# Substitutions in a minibinder against the molybdopterin synthase catalytic subunit

Target, the molybdopterin synthase catalytic subunit from Bacteroidota: MSKKVFIEGAISPEFIAESIAENVVKAIEYTAYEEMANEALTAVREKAFAEFDLVCMHIYHSLGVVKAGEICLFVFVSAGHRTSVYKATEAIVNWIKTDVPIFGKEIFENEDFIWKQNK

Starting minibinder, 92 residues: QTTFLFLFFLIDDDGKAVAEAQEMIKFDPKKFKGKGDVKIGDDTFTVNITVTGDTVTVEITNKKSGKTYTFEFPYDDAGLDVPFDFDDDDDQ

Predicted structure:
């Protein structure tokens, strides 16, 4: 089991109970179907350049484990007008959330429970 | 003349991505250097932007943990050799 997002077999009642008791998120594990995600990001870029008068745009999204307090997404946008930059950035972020197949699994403070389950 | 916006998201204690946007002033893109602090929840980030030649470097440091992120990319993307004929209603 490489990514711990998928638990083999039935999830035990003990695992569920411990996970519910620890609601403080320690990290998120991001996964993606990278080819599909890159195609979707390309479509987001094309749509943004077609709809807004942008000069350049850069998008970086993390994969793997990202701890609380760490950056998971960075978006840079430039345009000739301040209004275009704000409008475009809002649209781009919304399109990433809706159209790009990147998935996050929450990892809670009860990390020992997870390790015990994966023996 | 160009307005930059960068936006980054970090994970809070509830597992939610929290965003912060920072507006940038119009400037000569080949000689820009800017620094500022951004506060998101209990974390404070120092953001340092330098434009040298055609390269933009953004360094983001969490002041509590000392962790630093560096993003480098060309400012002169393929569409950037810029007609100046744009709208000149900048904010100064």
């Amino acid at each position: 089991m490489s990514k711990k997002v998928f638990i083999e077999g039935a999830i035990s009642p003990e695992f569920i109970a411990e996970s519910i008791a620890e609601n403080v998120v320690k990290a998120i594990e991001y996964t993606a179907y990278e080819e599909m995600a890159n195609e979707a990001l390309t479509a987001v870029r094309e749509k943004a350049f077609a709809e807004f008068d942008l000069v350049c745009m850069h998008i970086y999204h993390s994969l793997g484990v990202v701890k609380a307090g760490e950056i998971c997404l960075f978006v840079f946008v430039s345009a000739g007008h301040r209004t275009s930059v704000y409008k475009a950035t809002e649209a781009i972020v919304n399109w990433i959330k809706t159209d790009v197949p990147i998935f996050g699994k929450e990892i809670f403070e009860n990390e020992d429970f997870i390790w015990k389950q994966n023996k | 003349q160009t307005t930059f916006l960068f936006l980054f998201f970090l994970i809070d204690d509830d597992g939610k991505a929290v965003a912060e946007a920072q507006e940038m002033i119009k400037f000569d893109p080949k000689k820009f250097k800017g620094k500022g602090d951004v506060k998101i929840g209990d974390d404070t980030f120092t953001v340092n932007i330098t434009v040298t030649g055609d390269t933009v470097t953004v360094e983001i440091t969490n002041k509590k943990s000392g962790k630093t992120y560096t993003f480098e990319f060309p400012y002169d993307d393929a569409g950037l050799d810029v007609p100046f004929d744009f709208d000149d209603d900048d904010d100064q």

The site centres on the target strand from C72 to A79, which pairs with the binder's first strand through backbone hydrogen bonds. Target Y60, F74 and F76 form an aromatic patch on the sheet, while V85, Y86, T89 and V93 line an adjoining helix. All structures and outcomes here come from computational predictions assessed at the interface, not from measurements.

## Round 1: L7M and F73Y

Together, L7M and F73Y underperform the starting design in silico. On the binder's first strand, methionine keeps leucine's contacts and adds target V93. On the sixth, tyrosine retains target H58 and F76 but loses Y60 and F74, and the pose shifts. The added hydroxyl may suit this aromatic patch poorly, though neither substitution is tested alone.

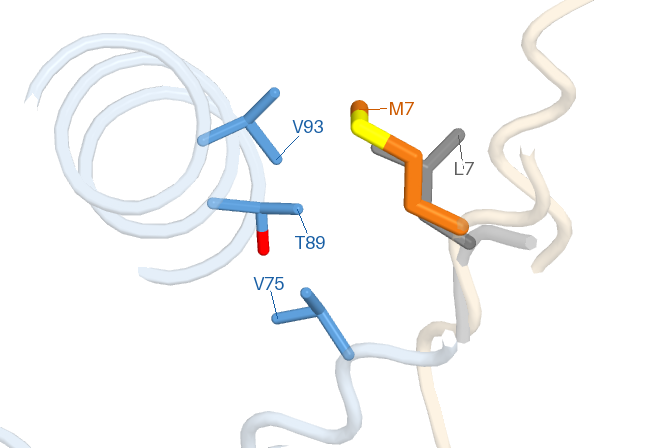
L7M beside target V75, T89 and V93, with the old side chain gray, the new one orange and target residues blue. Throughout, dashed lines are the polar contacts of just the one model drawn; a bond that most other predictions lack is treated as absent in the text.

## Round 2: L10E and V82L

L10E with V82L brings a predicted gain and becomes the best design so far. Leucine 10 lay against target G69 and E70; glutamate instead pairs with the backbone of C72 and L73 and forms a salt bridge to K97. In a binder loop, L82 gains a contact with target L41.

Binder E10 and F4 take over backbone bonds previously made by F9 and T3, suggesting that the strand slides by one residue. The charge pair may favor this register, but its contribution cannot be separated from that of V82L.

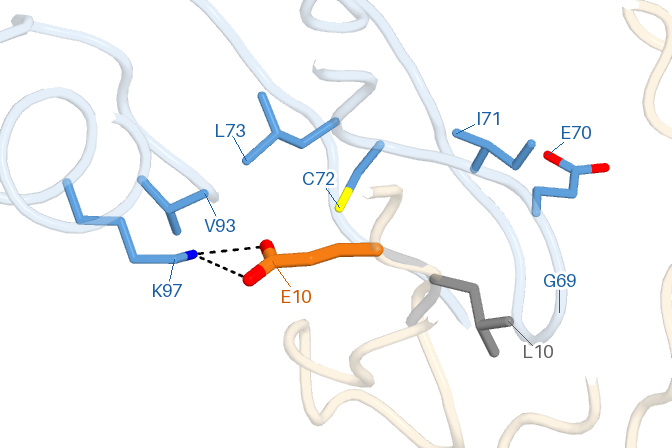
L10E with target G69 through L73, V93 and K97.

## Round 3: F4D and L5F

F4D plus L5F gives a predicted loss. Binder F4 bonded to the backbone of target A79 and rested against G80, H81, R82 and V85; in the shifted pose, aspartate has no lasting partner. Binder F5 adds target S78 to leucine's F76 contact, apparently too little compensation.

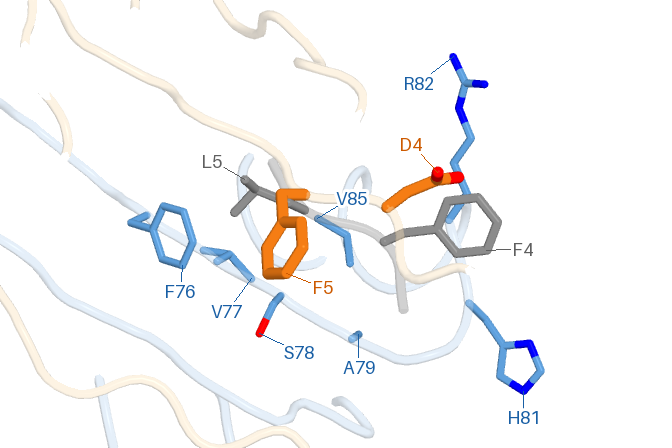
F4D and L5F with target F76 through A79, H81, R82 and V85.

## Round 4: F45M

F45M underperforms in silico. Both side chains, on the binder's fourth strand, only graze target G69, so direct contacts do not explain the result. The pose moves and binder F4, F9 and I11 lose contacts, suggesting that F45 supports the first strand indirectly.

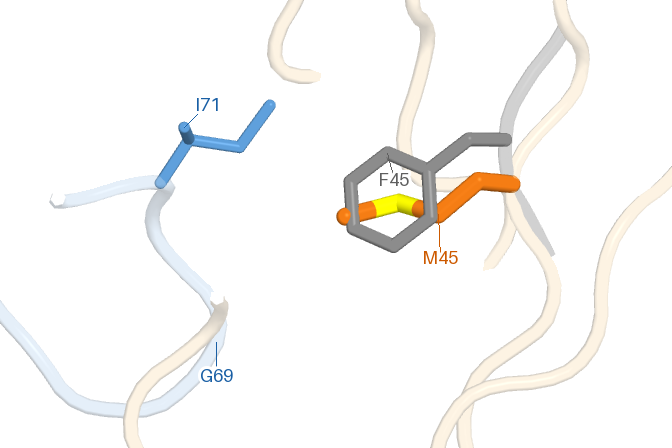
F45M near target G69 and I71.

## Round 5: E10R and F71M

A large predicted loss follows E10R and F71M. The binder cannot be placed reliably, so its new contacts are unknown. Arginine would put a positive charge where glutamate paired with target K97, and methionine removes a ring that lay against target Y60 and F74. Either could be responsible.

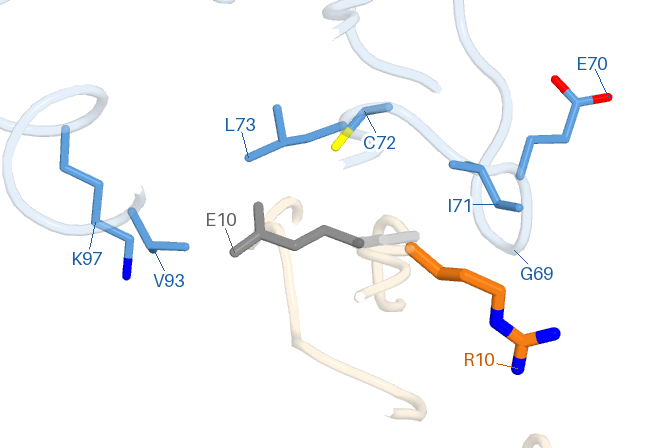
E10R with target G69 through L73, V93 and K97.

## Round 6: D43E and F84Y

With D43E and F84Y, the design underperforms in silico. Either acid at binder position 43 merely brushes target G69. In a binder loop, F84 made a backbone bond to target H61, whereas tyrosine holds no consistent contact. The pose shifts, and binder N62 loses its bond to target G69.

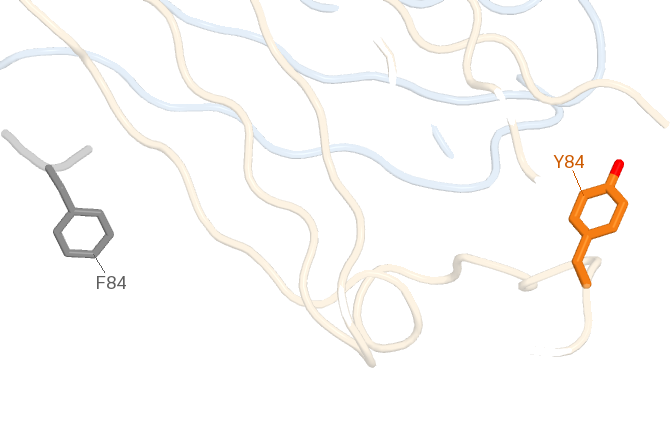
F84Y, with the old binder laid onto the new pose and no target residue close enough to draw.

## Round 7: F84Y

F84Y alone yields a predicted loss. The bond to target H61 again disappears as the pose shifts, so D43E is not needed for that disruption. Since the bond involves the backbone, the hydroxyl probably acts by repositioning the loop.

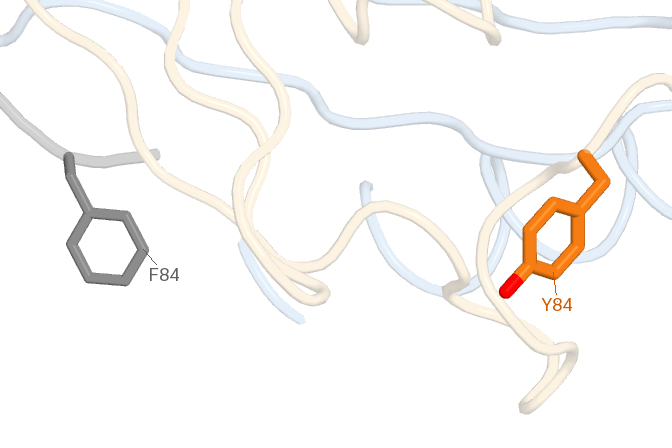
F84Y alone, with the old binder superposed on the new pose and no target residue within drawing range.

## Round 8: T3R and F8Y

The T3R and F8Y pair outperforms the best design so far in silico, and both are kept. Binder position 3 remains peripheral, while its neighbor F4 gains a hydrogen bond to target S78. Tyrosine 8 preserves the backbone bond to target V75 and packing with V75, T89 and V93, but loses L73. These small changes do not reveal which substitution helps.

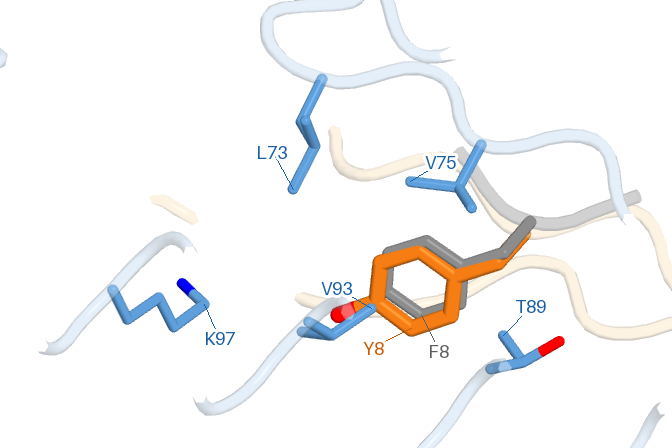
F8Y among target L73, V75, T89, V93 and K97.

## Round 9: D76N

D76N leaves the prediction essentially unchanged and is not retained. Aspartate in this binder loop skims target V55 and C56, and asparagine skims only V55. The negative charge appears to matter little here.

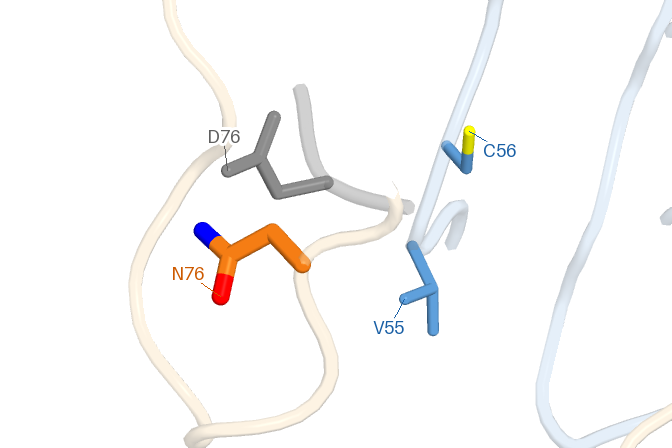
D76N near target V55 and C56.

## Round 10: Y8L and Y75R

Y8L and Y75R underperform by a wide margin in silico. Leucine 8 meets target I71 in place of V75, T89 and V93. Binder Y75 lay against target V55, C56 and S78, hydrogen bonding to the last; arginine sustains none of this. Binder L5 pairs with target V77 as it did at the start, suggesting that the strand slips back without these two rings.

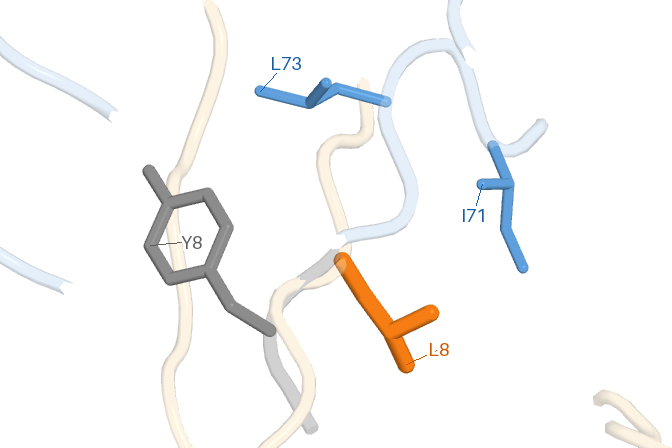
Y8L with target I71 and L73, the old binder laid onto the new pose.

## Round 11: Y69R and F73Q

Combining Y69R with F73Q produces a large predicted loss, and no dependable pose emerges. On the binder's sixth strand, Y69 contacted target E70 and I71, while F73 covered target H58, Y60, F74 and F76. Flexible polar side chains probably replace these broad rings poorly, although their separate effects are unknown.

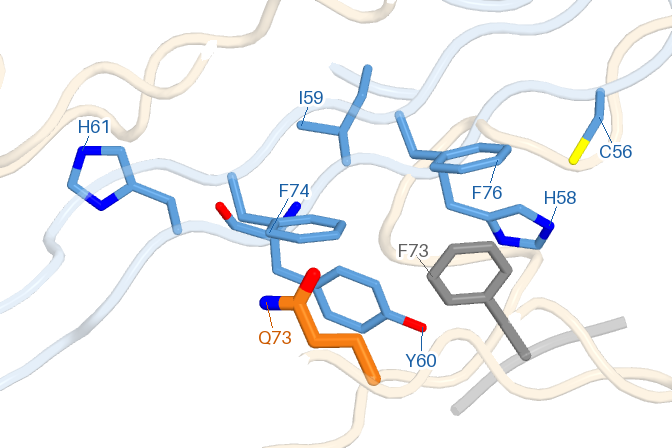
F73Q laid onto the earlier design's pose, with target C56, H58 through H61, F74 and F76.

## Round 12: G15L and D76L

G15L with D76L markedly underperforms in silico. Binder position 15 stays marginal to the interface, L76 settles against target V55, and binder P74 loses target H58. These contacts hardly explain so large an effect. Leucine may strain a loop that needs glycine's flexibility, or disturb the loop around position 76.

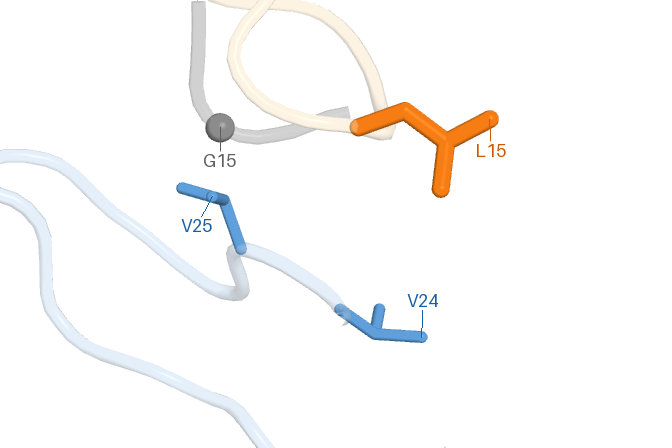
G15L near target V24 and V25, with the old binder laid onto the new pose.

## Round 13: F6Y and E10L

For F6Y and E10L, the predicted loss is large. Tyrosine 6 keeps phenylalanine's contacts with target V77, V85, Y86 and T89. Leucine 10 preserves the strand pairing but cannot form the salt bridge to target K97, which binder E20 takes up. That replacement may be inadequate, or the tyrosine hydroxyl may be costly to bury against the helix.

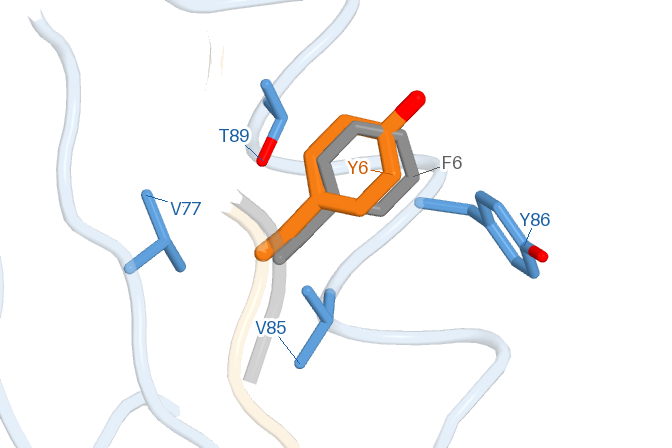
F6Y with target V77, V85, Y86 and T89.

## Round 14: F6M

F6M delivers a predicted gain and is carried forward. Like phenylalanine, methionine bonds to the backbone of target V77 and fits against V85, Y86 and T89. Elsewhere, binder L80 gains target R45. With local partners unchanged, a plausible explanation is that a flexible nonpolar chain follows the helix surface better than a rigid ring.

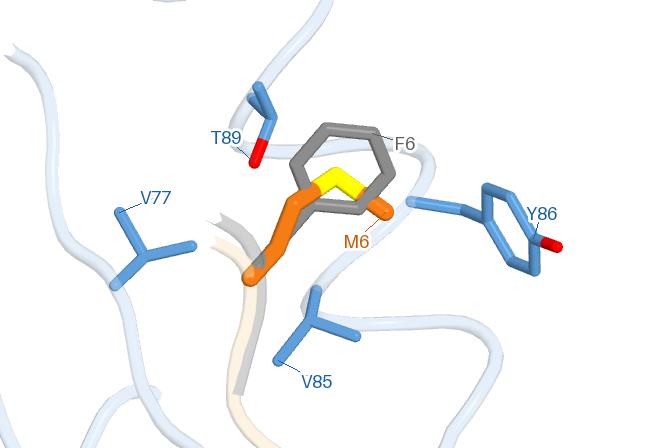
F6M with target V77, V85, Y86 and T89.

## Round 15: D12I and D77S

D12I and D77S outperform in silico, and both join the best design so far. Just past the binder's first strand, isoleucine gives up a hydrogen bond to target A68, keeps the backbone bonds to G69 and E70, and extends its packing from I28, K67 and A68 to Y30, V66 and C72. Serine 77 loses aspartate's backbone bond to target H58. Filling a largely nonpolar pocket is a likely explanation, though D12I is not tested alone.

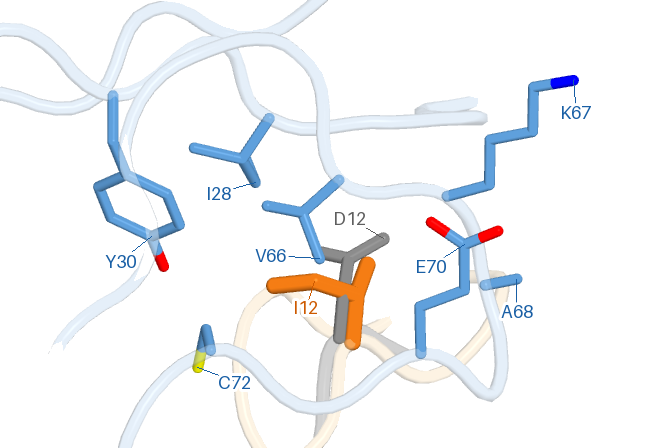
D12I among target I28, Y30, V66, K67, A68, E70 and C72.

## Round 16: I11S and F71V

I11S plus F71V incurs a large predicted loss. Serine trades isoleucine's packing along target G69, E70 and I71 for a hydrogen bond to the E70 backbone, and neighboring binder I12 loses target Y30 and C72. Valine 71 still reaches target Y60 and F74. Both smaller side chains probably bury less surface.

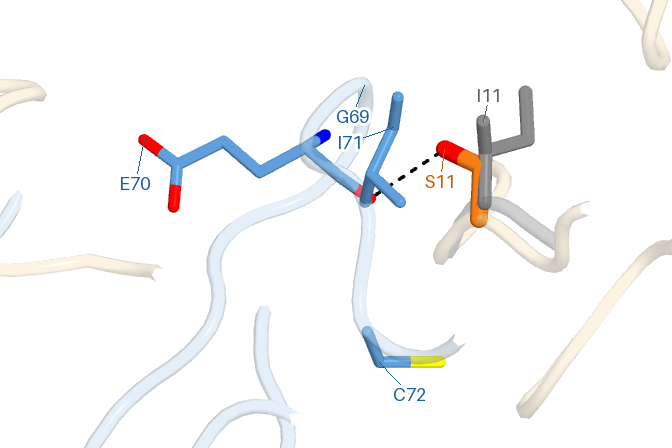
I11S beside target G69 through C72.

## Round 17: F4D and L5F

Applied to the best design so far, F4D and L5F again underperform in silico. This time aspartate keeps the backbone bonds to target S78 and A79 and touches V85, but loses G80, H81 and R82. Binder F5 again adds target S78. Losing the ring's packing at position 4 fits both attempts, although crowding from L5F remains possible.

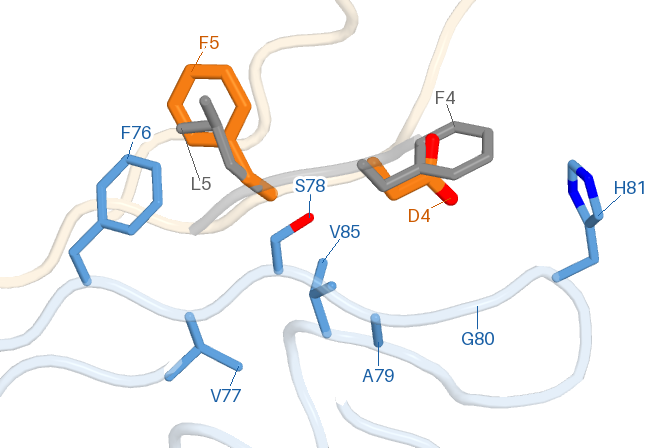
F4D and L5F with target F76 through H81 and V85.

## The final design

The best design overall comes from round 15 and far outperforms the start in silico. It carries T3R, F6M, F8Y, L10E, D12I, D77S and V82L, and its interface is predicted with confidence.

Final sequence: QTRFLMLYFEIIDDGKAVAEAQEMIKFDPKKFKGKGDVKIGDDTFTVNITVTGDTVTVEITNKKSGKTYTFEFPYDSAGLDLPFDFDDDDDQ

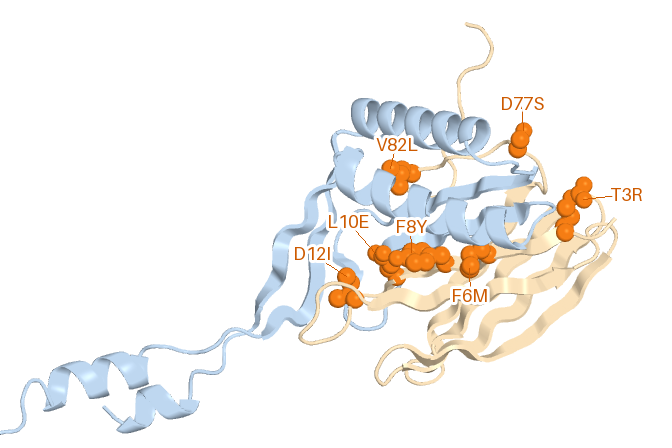
The final complex, with the target pale blue, the binder pale orange and side chains that differ from the start as orange spheres.

## What this target wants from a binder

The predictions favor a binder strand paired along target C72 to A79, with alternate side chains matched to their surroundings. These are a ring at position 4 against target H81 and R82, methionine at 6 and an aromatic at 8 against the helix, an acid at 10 facing target K97, and a branched nonpolar residue at 12 near target I28 and Y30.

They also favor keeping binder I11 and Y69 against target E70 and I71, binder F71 and F73 on the aromatic patch, and binder Y75 beside target V55 and S78. Charge at binder position 76 seems dispensable.

The predictions disfavor F45M and F84Y, each tested alone. With less certainty, because the substitutions come in pairs, they also argue against removing the acid at 10, putting leucines at 15 and 76, and replacing the main packing residues with small or strongly polar ones.